The target is a MarR-type helix-turn-helix domain protein. Its site combines a helix near the N-terminus, a loop and the start of the helix that follows it, and a further loop-to-helix junction.

Target sequence: MNGVELFLLGRTLMKIGEEAMPTEGIGPQTTSVRTVLVVVTDLREHPETSVGEIAARTGLPQSAVSGAVARLKEAGSIVTETDPRDRRRVLIRHAPEVSARLAHVRASSIEGAIASAAGTDDPEQVAEIVAMLQALARRLSPGDTPAHR

Starting binder, a helical miniprotein of 92 residues: SKEIQERYDDLMELIEDLEKKAATLSPDDRKLWERFIKDLKDLGKTAEKILSFLNSNPGAEKELEDHKFDFKEDLESHKKVAKFLIKNTPPQ

The binder meets the site with its second and third helices and serves as the first running best. Nothing here was assayed: all structures and effects on binding are model predictions.

The first candidate carries L32I and D74Y, which together probably lower affinity a great deal. The model can no longer place the binder reliably. Previously, binder Leu32 rests against target Val4, and binder Asp74 forms salt bridges with target Arg11 and Arg34. Tyrosine cannot replace that charge, a plausible cause, although the isoleucine may contribute.

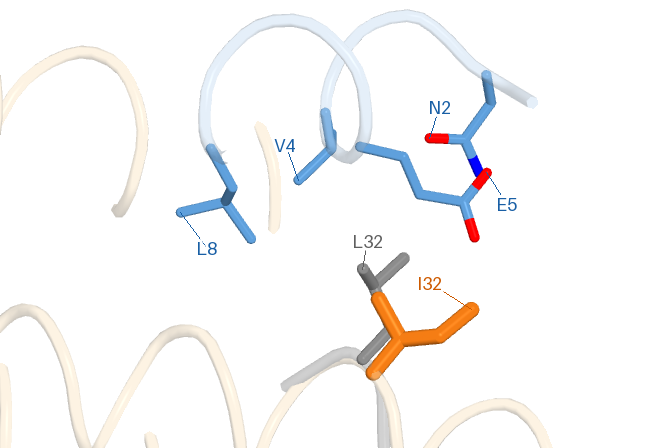
L32I overlaid on the earlier pose near target Val4 and Leu8, with the old side chain gray, the new one orange and target residues blue. The close-ups each come from a single predicted structure, whose polar contacts are dashed; only those that persist from model to model count as bonds in the text.

On its own, D39V is predicted to make the binder bind much worse, leaving its position uncertain. Asp39, in the second helix, touches target Leu8 and pairs with target Arg11 and Lys15. Valine presumably leaves this basic patch short of a countercharge, and its branched side chain also suits a helix only moderately.

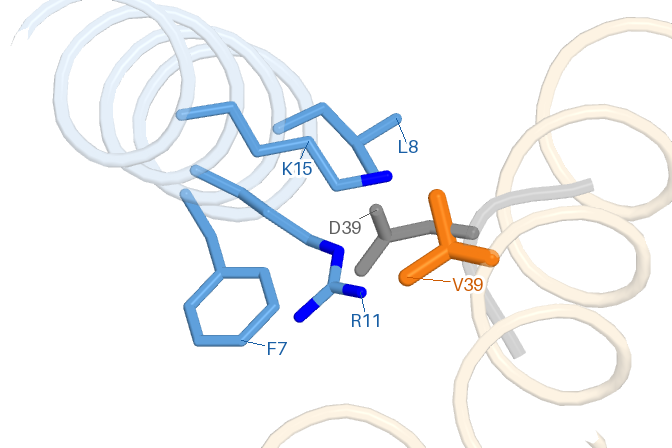
D39V with target Leu8, Arg11 and Lys15.

The pair F36Y and D42E seems, in the model, to hurt binding severely. No dependable complex emerges. In the running best, Phe36 lies against target Leu8 and Asp42 pairs with target Lys15. An added hydroxyl at a nonpolar contact or a lengthened acid could be responsible, and the two cannot be separated.

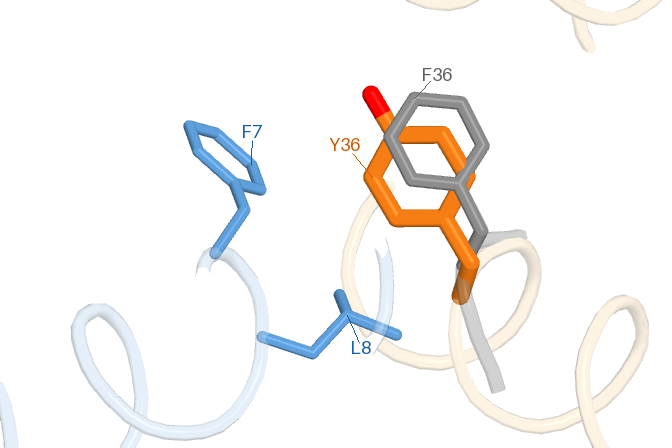
F36Y overlaid on the earlier pose beside target Phe7 and Leu8.

The computed effect of D70F is to strengthen binding. Asp70, in the third helix, hydrogen-bonds to target Ser32 and touches target Arg34. Phenylalanine gives up that bond but reaches target Arg34, Thr35, Val38 and Leu60, suggesting that the ring fills a partly nonpolar hollow. Nearby, binder Asp66 exchanges looser contacts for hydrogen bonds to target Ser32 and Thr35. D70F is carried forward.

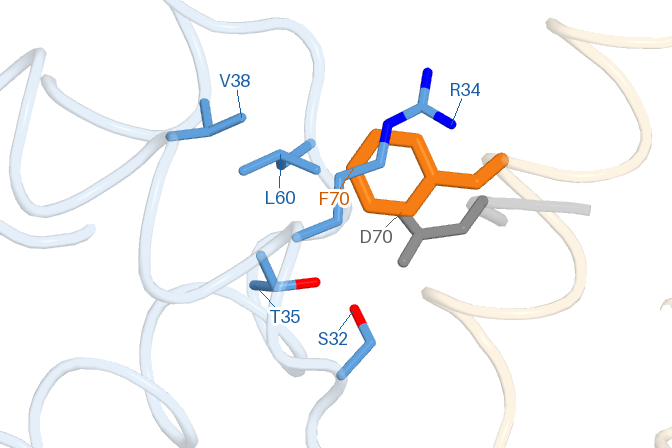
D70F among target Ser32, Arg34, Thr35, Val38 and Leu60.

A candidate with R35K and L43W is built from the new running best and is predicted to be the weaker binder. Binder Arg35 lies along target Leu8, which lysine only grazes. Tryptophan brushes target Arg11 from a position with no stable contact before, and binder Phe36 gains target Phe7. These additions may not compensate for the thinner cover on Leu8.

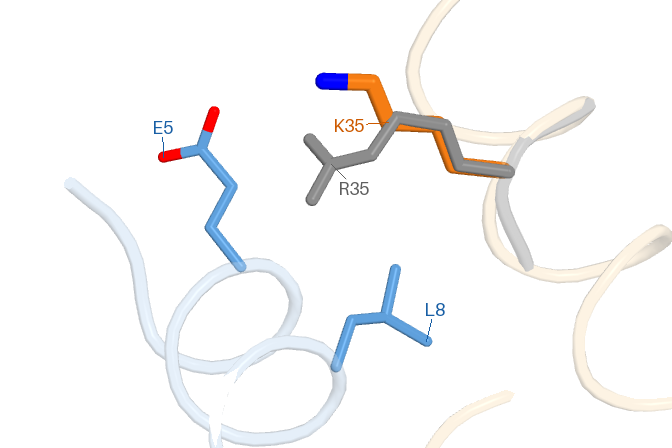
R35K near target Glu5 and Leu8.

According to the model, D66T probably lowers affinity. Binder Asp66 hydrogen-bonds to the backbone and side chain of target Ser32 and to target Thr35, while touching target Ala64. Threonine retains only a simple contact with Thr35. The carboxylate thus appears to anchor this loop in a way that a short hydroxyl side chain cannot.

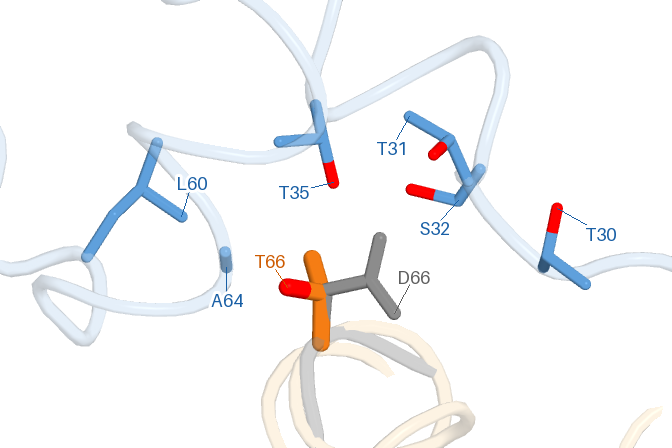
D66T with target Ser32, Thr35 and Ala64.

Together, L64M and F69M are expected to make the binder bind better. Binder Leu64 only skims target Ile26, and its replacement has no lasting contact. Phe69 covers target Gly59, Leu60 and Pro61, whereas Met69 keeps just Pro61. Binder His67 gains a hydrogen bond to the backbone of target Ser32, perhaps reflecting a better-seated helix, but the contacts do not clearly explain the improvement. Both mutations are kept.

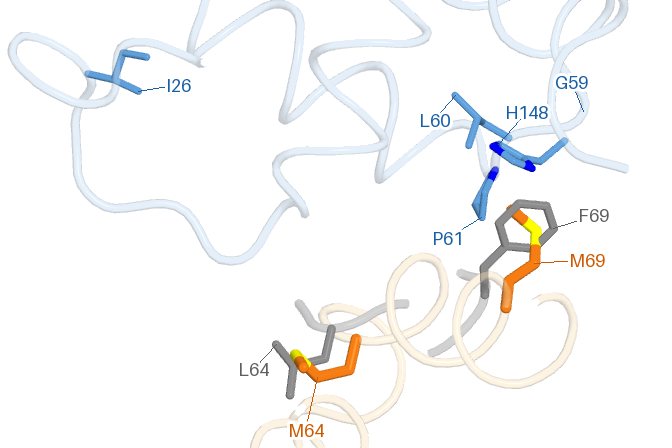
F69M and L64M with target Ile26, Gly59, Leu60 and Pro61.

Combining E63F with F84L seems to hurt predicted binding. Binder position 63 still touches target Thr30, position 84 still touches target Val4, and binder Leu32 picks up target Glu5. With the partners preserved, the cause is unclear, though the smaller leucine may cover Val4 less fully.

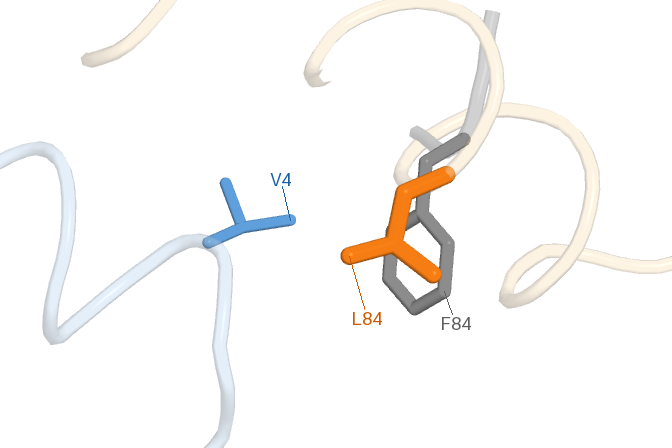
F84L beside target Val4.

What F53I and K62M do to modelled binding is leave it essentially as is. Isoleucine loses the contact of binder Phe53 with target Thr30, and methionine, like Lys62, scarcely reaches target Ser63. Both positions appear peripheral, and the running best is retained.

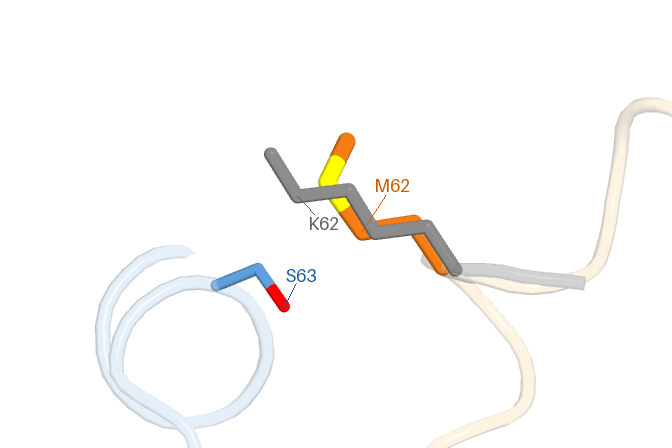
K62M near target Ser63.

The next candidate, with R35N and L85F, is computed to be neither appreciably stronger nor weaker. Asparagine largely withdraws from target Leu8, phenylalanine takes over the leucine's contact with target Val4, and binder Leu32 gains target Glu5. Either both changes are tolerated or the larger ring offsets a loss at Leu8. Neither is adopted.

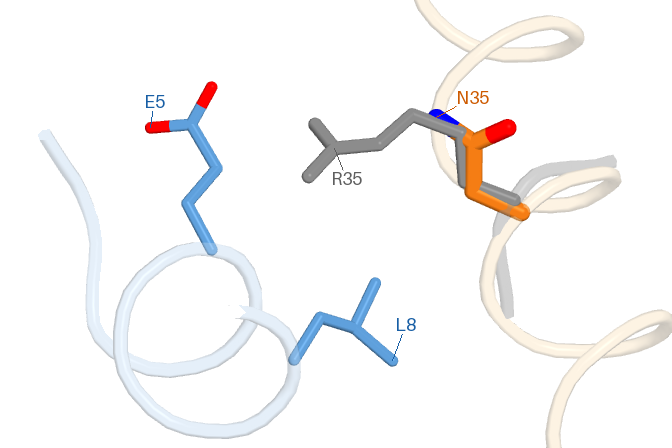
R35N near target Glu5 and Leu8.

In the model, L32F with E65D probably reduces affinity. Binder Phe32 keeps target Val4 and adds target Glu5, and binder Met64 reaches target Thr30. However, aspartate, one carbon shorter than Glu65, nearly loses target Pro61. That retreat, or a poor fit of the ring beside Glu5, could outweigh the new contacts.

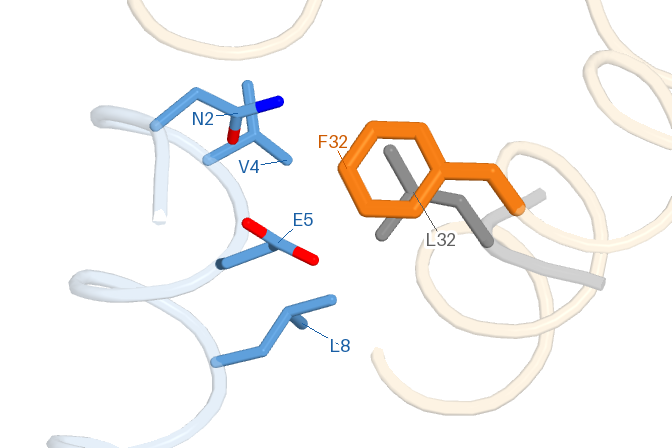
L32F with target Asn2, Val4, Glu5 and Leu8.

The mutations E63K and D74F are predicted to make the binder bind far worse, with no trustworthy placement on the target. The first reverses the charge beside target Thr30, and the second removes the acid bridging target Arg11 and Arg34. Both aromatic replacements of Asp74 accompany large losses, which implicates its charge, although neither is tested alone.

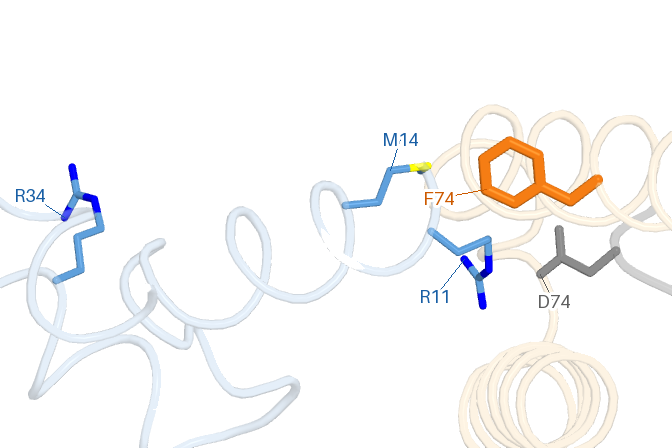
D74F with target Arg11, Met14 and Arg34.

Introducing R35D and F70L seems to hurt computed binding badly, and the binding geometry becomes uncertain. Leucine may fill the space among target Arg34, Thr35 and Leu60 less well than the ring of Phe70. Aspartate, meanwhile, replaces the long side chain over target Leu8 with a short acid not far from target Glu5. Either change could be at fault.

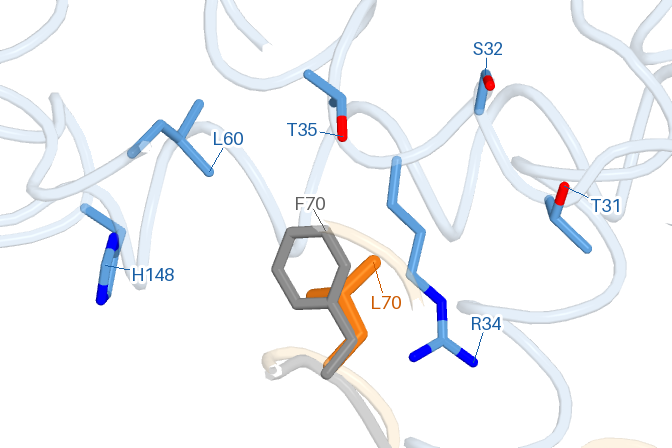
F70L among target Ser32, Arg34, Thr35 and Leu60.

The predicted effect of R35Y with H78D is to weaken binding. Binder Tyr35 keeps target Leu8 and adds hydrogen bonds to its backbone and to target Thr12. Asp78 forms a salt bridge with target Arg11, which binder Asp74 also engages more closely, but the histidine's contact with target Phe7 disappears. Losing a ring against Phe7 may cost more than the new polar bonds return.

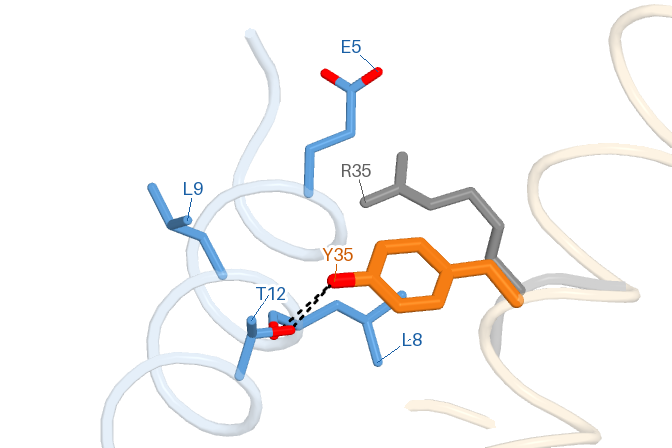
R35Y with target Glu5, Leu8, Leu9 and Thr12.

The E65K candidate is the weaker binder in the model. Lysine touches target Pro61 just as glutamate does, so the contacts offer no explanation. A positive charge may be less welcome near a site that already carries several basic residues.

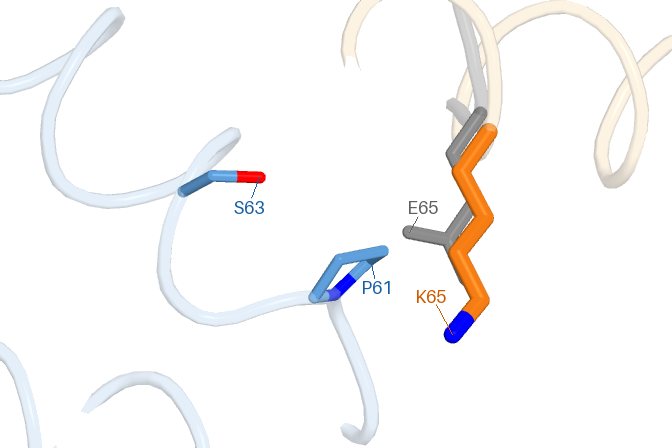
E65K beside target Pro61 and Ser63.

The model indicates that R35K with F70Y probably lowers affinity. Tyrosine preserves the contacts of Phe70, adds target Ser32 and hydrogen-bonds to both the backbone and side chain of target Thr35. Lysine again slips away from target Leu8, and binder Glu63 loses target Thr30. Since R35K also appears in an earlier weakened candidate, the hydroxyl cannot be blamed with confidence.

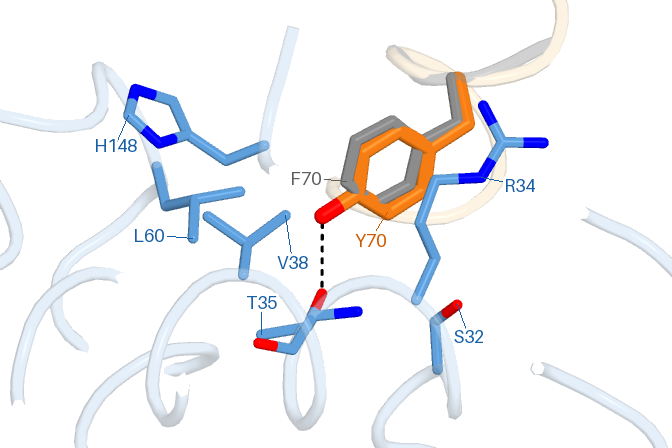
F70Y among target Ser32, Arg34, Thr35, Val38 and Leu60.

With T46D and H78Y, the binder is predicted to bind better. Position 46 has no persistent target contact before or after. Tyr78 keeps the histidine's contacts with target Phe7 and Arg11 and adds a hydrogen bond to Arg11. Binder Met64 gains target Thr30, while binder Asp39 releases Arg11. Tyrosine plausibly supplies both a ring for Phe7 and a polar partner for Arg11, although the added charge of Asp46 may also help. Both mutations are kept.

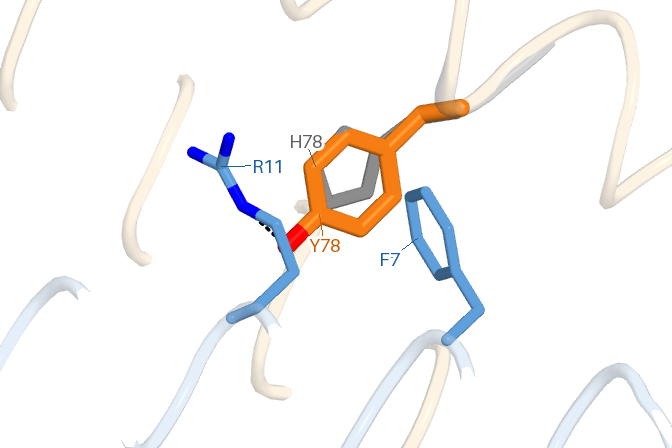
H78Y with target Phe7 and Arg11.

The best design overall therefore carries T46D, L64M, F69M, D70F and H78Y. It is predicted to bind far better than the starting binder, through a confidently modelled interface.

Final sequence: SKEIQERYDDLMELIEDLEKKAATLSPDDRKLWERFIKDLKDLGKDAEKILSFLNSNPGAEKEMEDHKMFFKEDLESYKKVAKFLIKNTPPQ

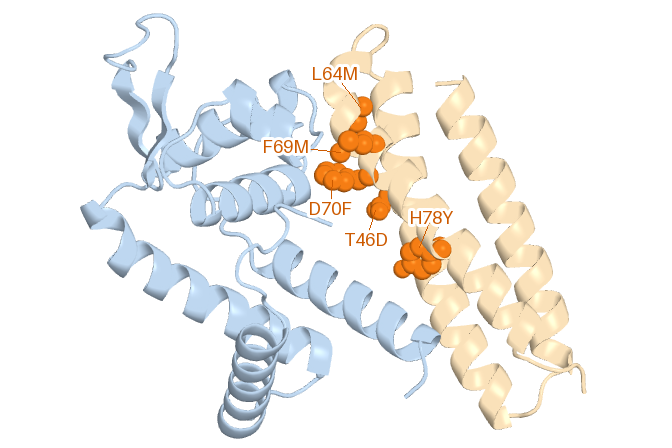
The final complex, with the target pale blue, the binder pale orange and side chains that differ from the start as orange spheres.

The predictions favor a binder that covers the target's N-terminal helix with nonpolar groups and meets its basic residues with acids. Binder Leu32, Val81, Phe84 and Leu85 surround target Val4, while Arg35 and Phe36 lie over target Leu8. Position 78 appears to suit a ring against target Phe7, with tyrosine also bonding to target Arg11. Binder Asp74 bridges target Arg11 and Arg34, and Asp42 pairs with target Lys15. Aspartate is also preferred to valine at binder position 39, even though it has no salt bridge in the final model.

On the other side of the site, the best-supported features are binder Asp66, hydrogen-bonding to target Ser32 and Thr35, and Phe70, set among target Arg34, Thr35 and Leu60. Binder Glu65 and Met69 complete the contact with target Pro61 and Leu60, while positions 53 and 62 appear tolerant.

The predictions argue against valine at binder position 39, threonine at 66 and lysine at 65. Less directly, since these changes come in pairs, they disfavor aromatics at 74, lysine or aspartate at 35, leucine at 70 and aspartate at 78. Additional hydrogen bonds alone do not ensure a predicted gain, particularly when nonpolar contact is lost elsewhere.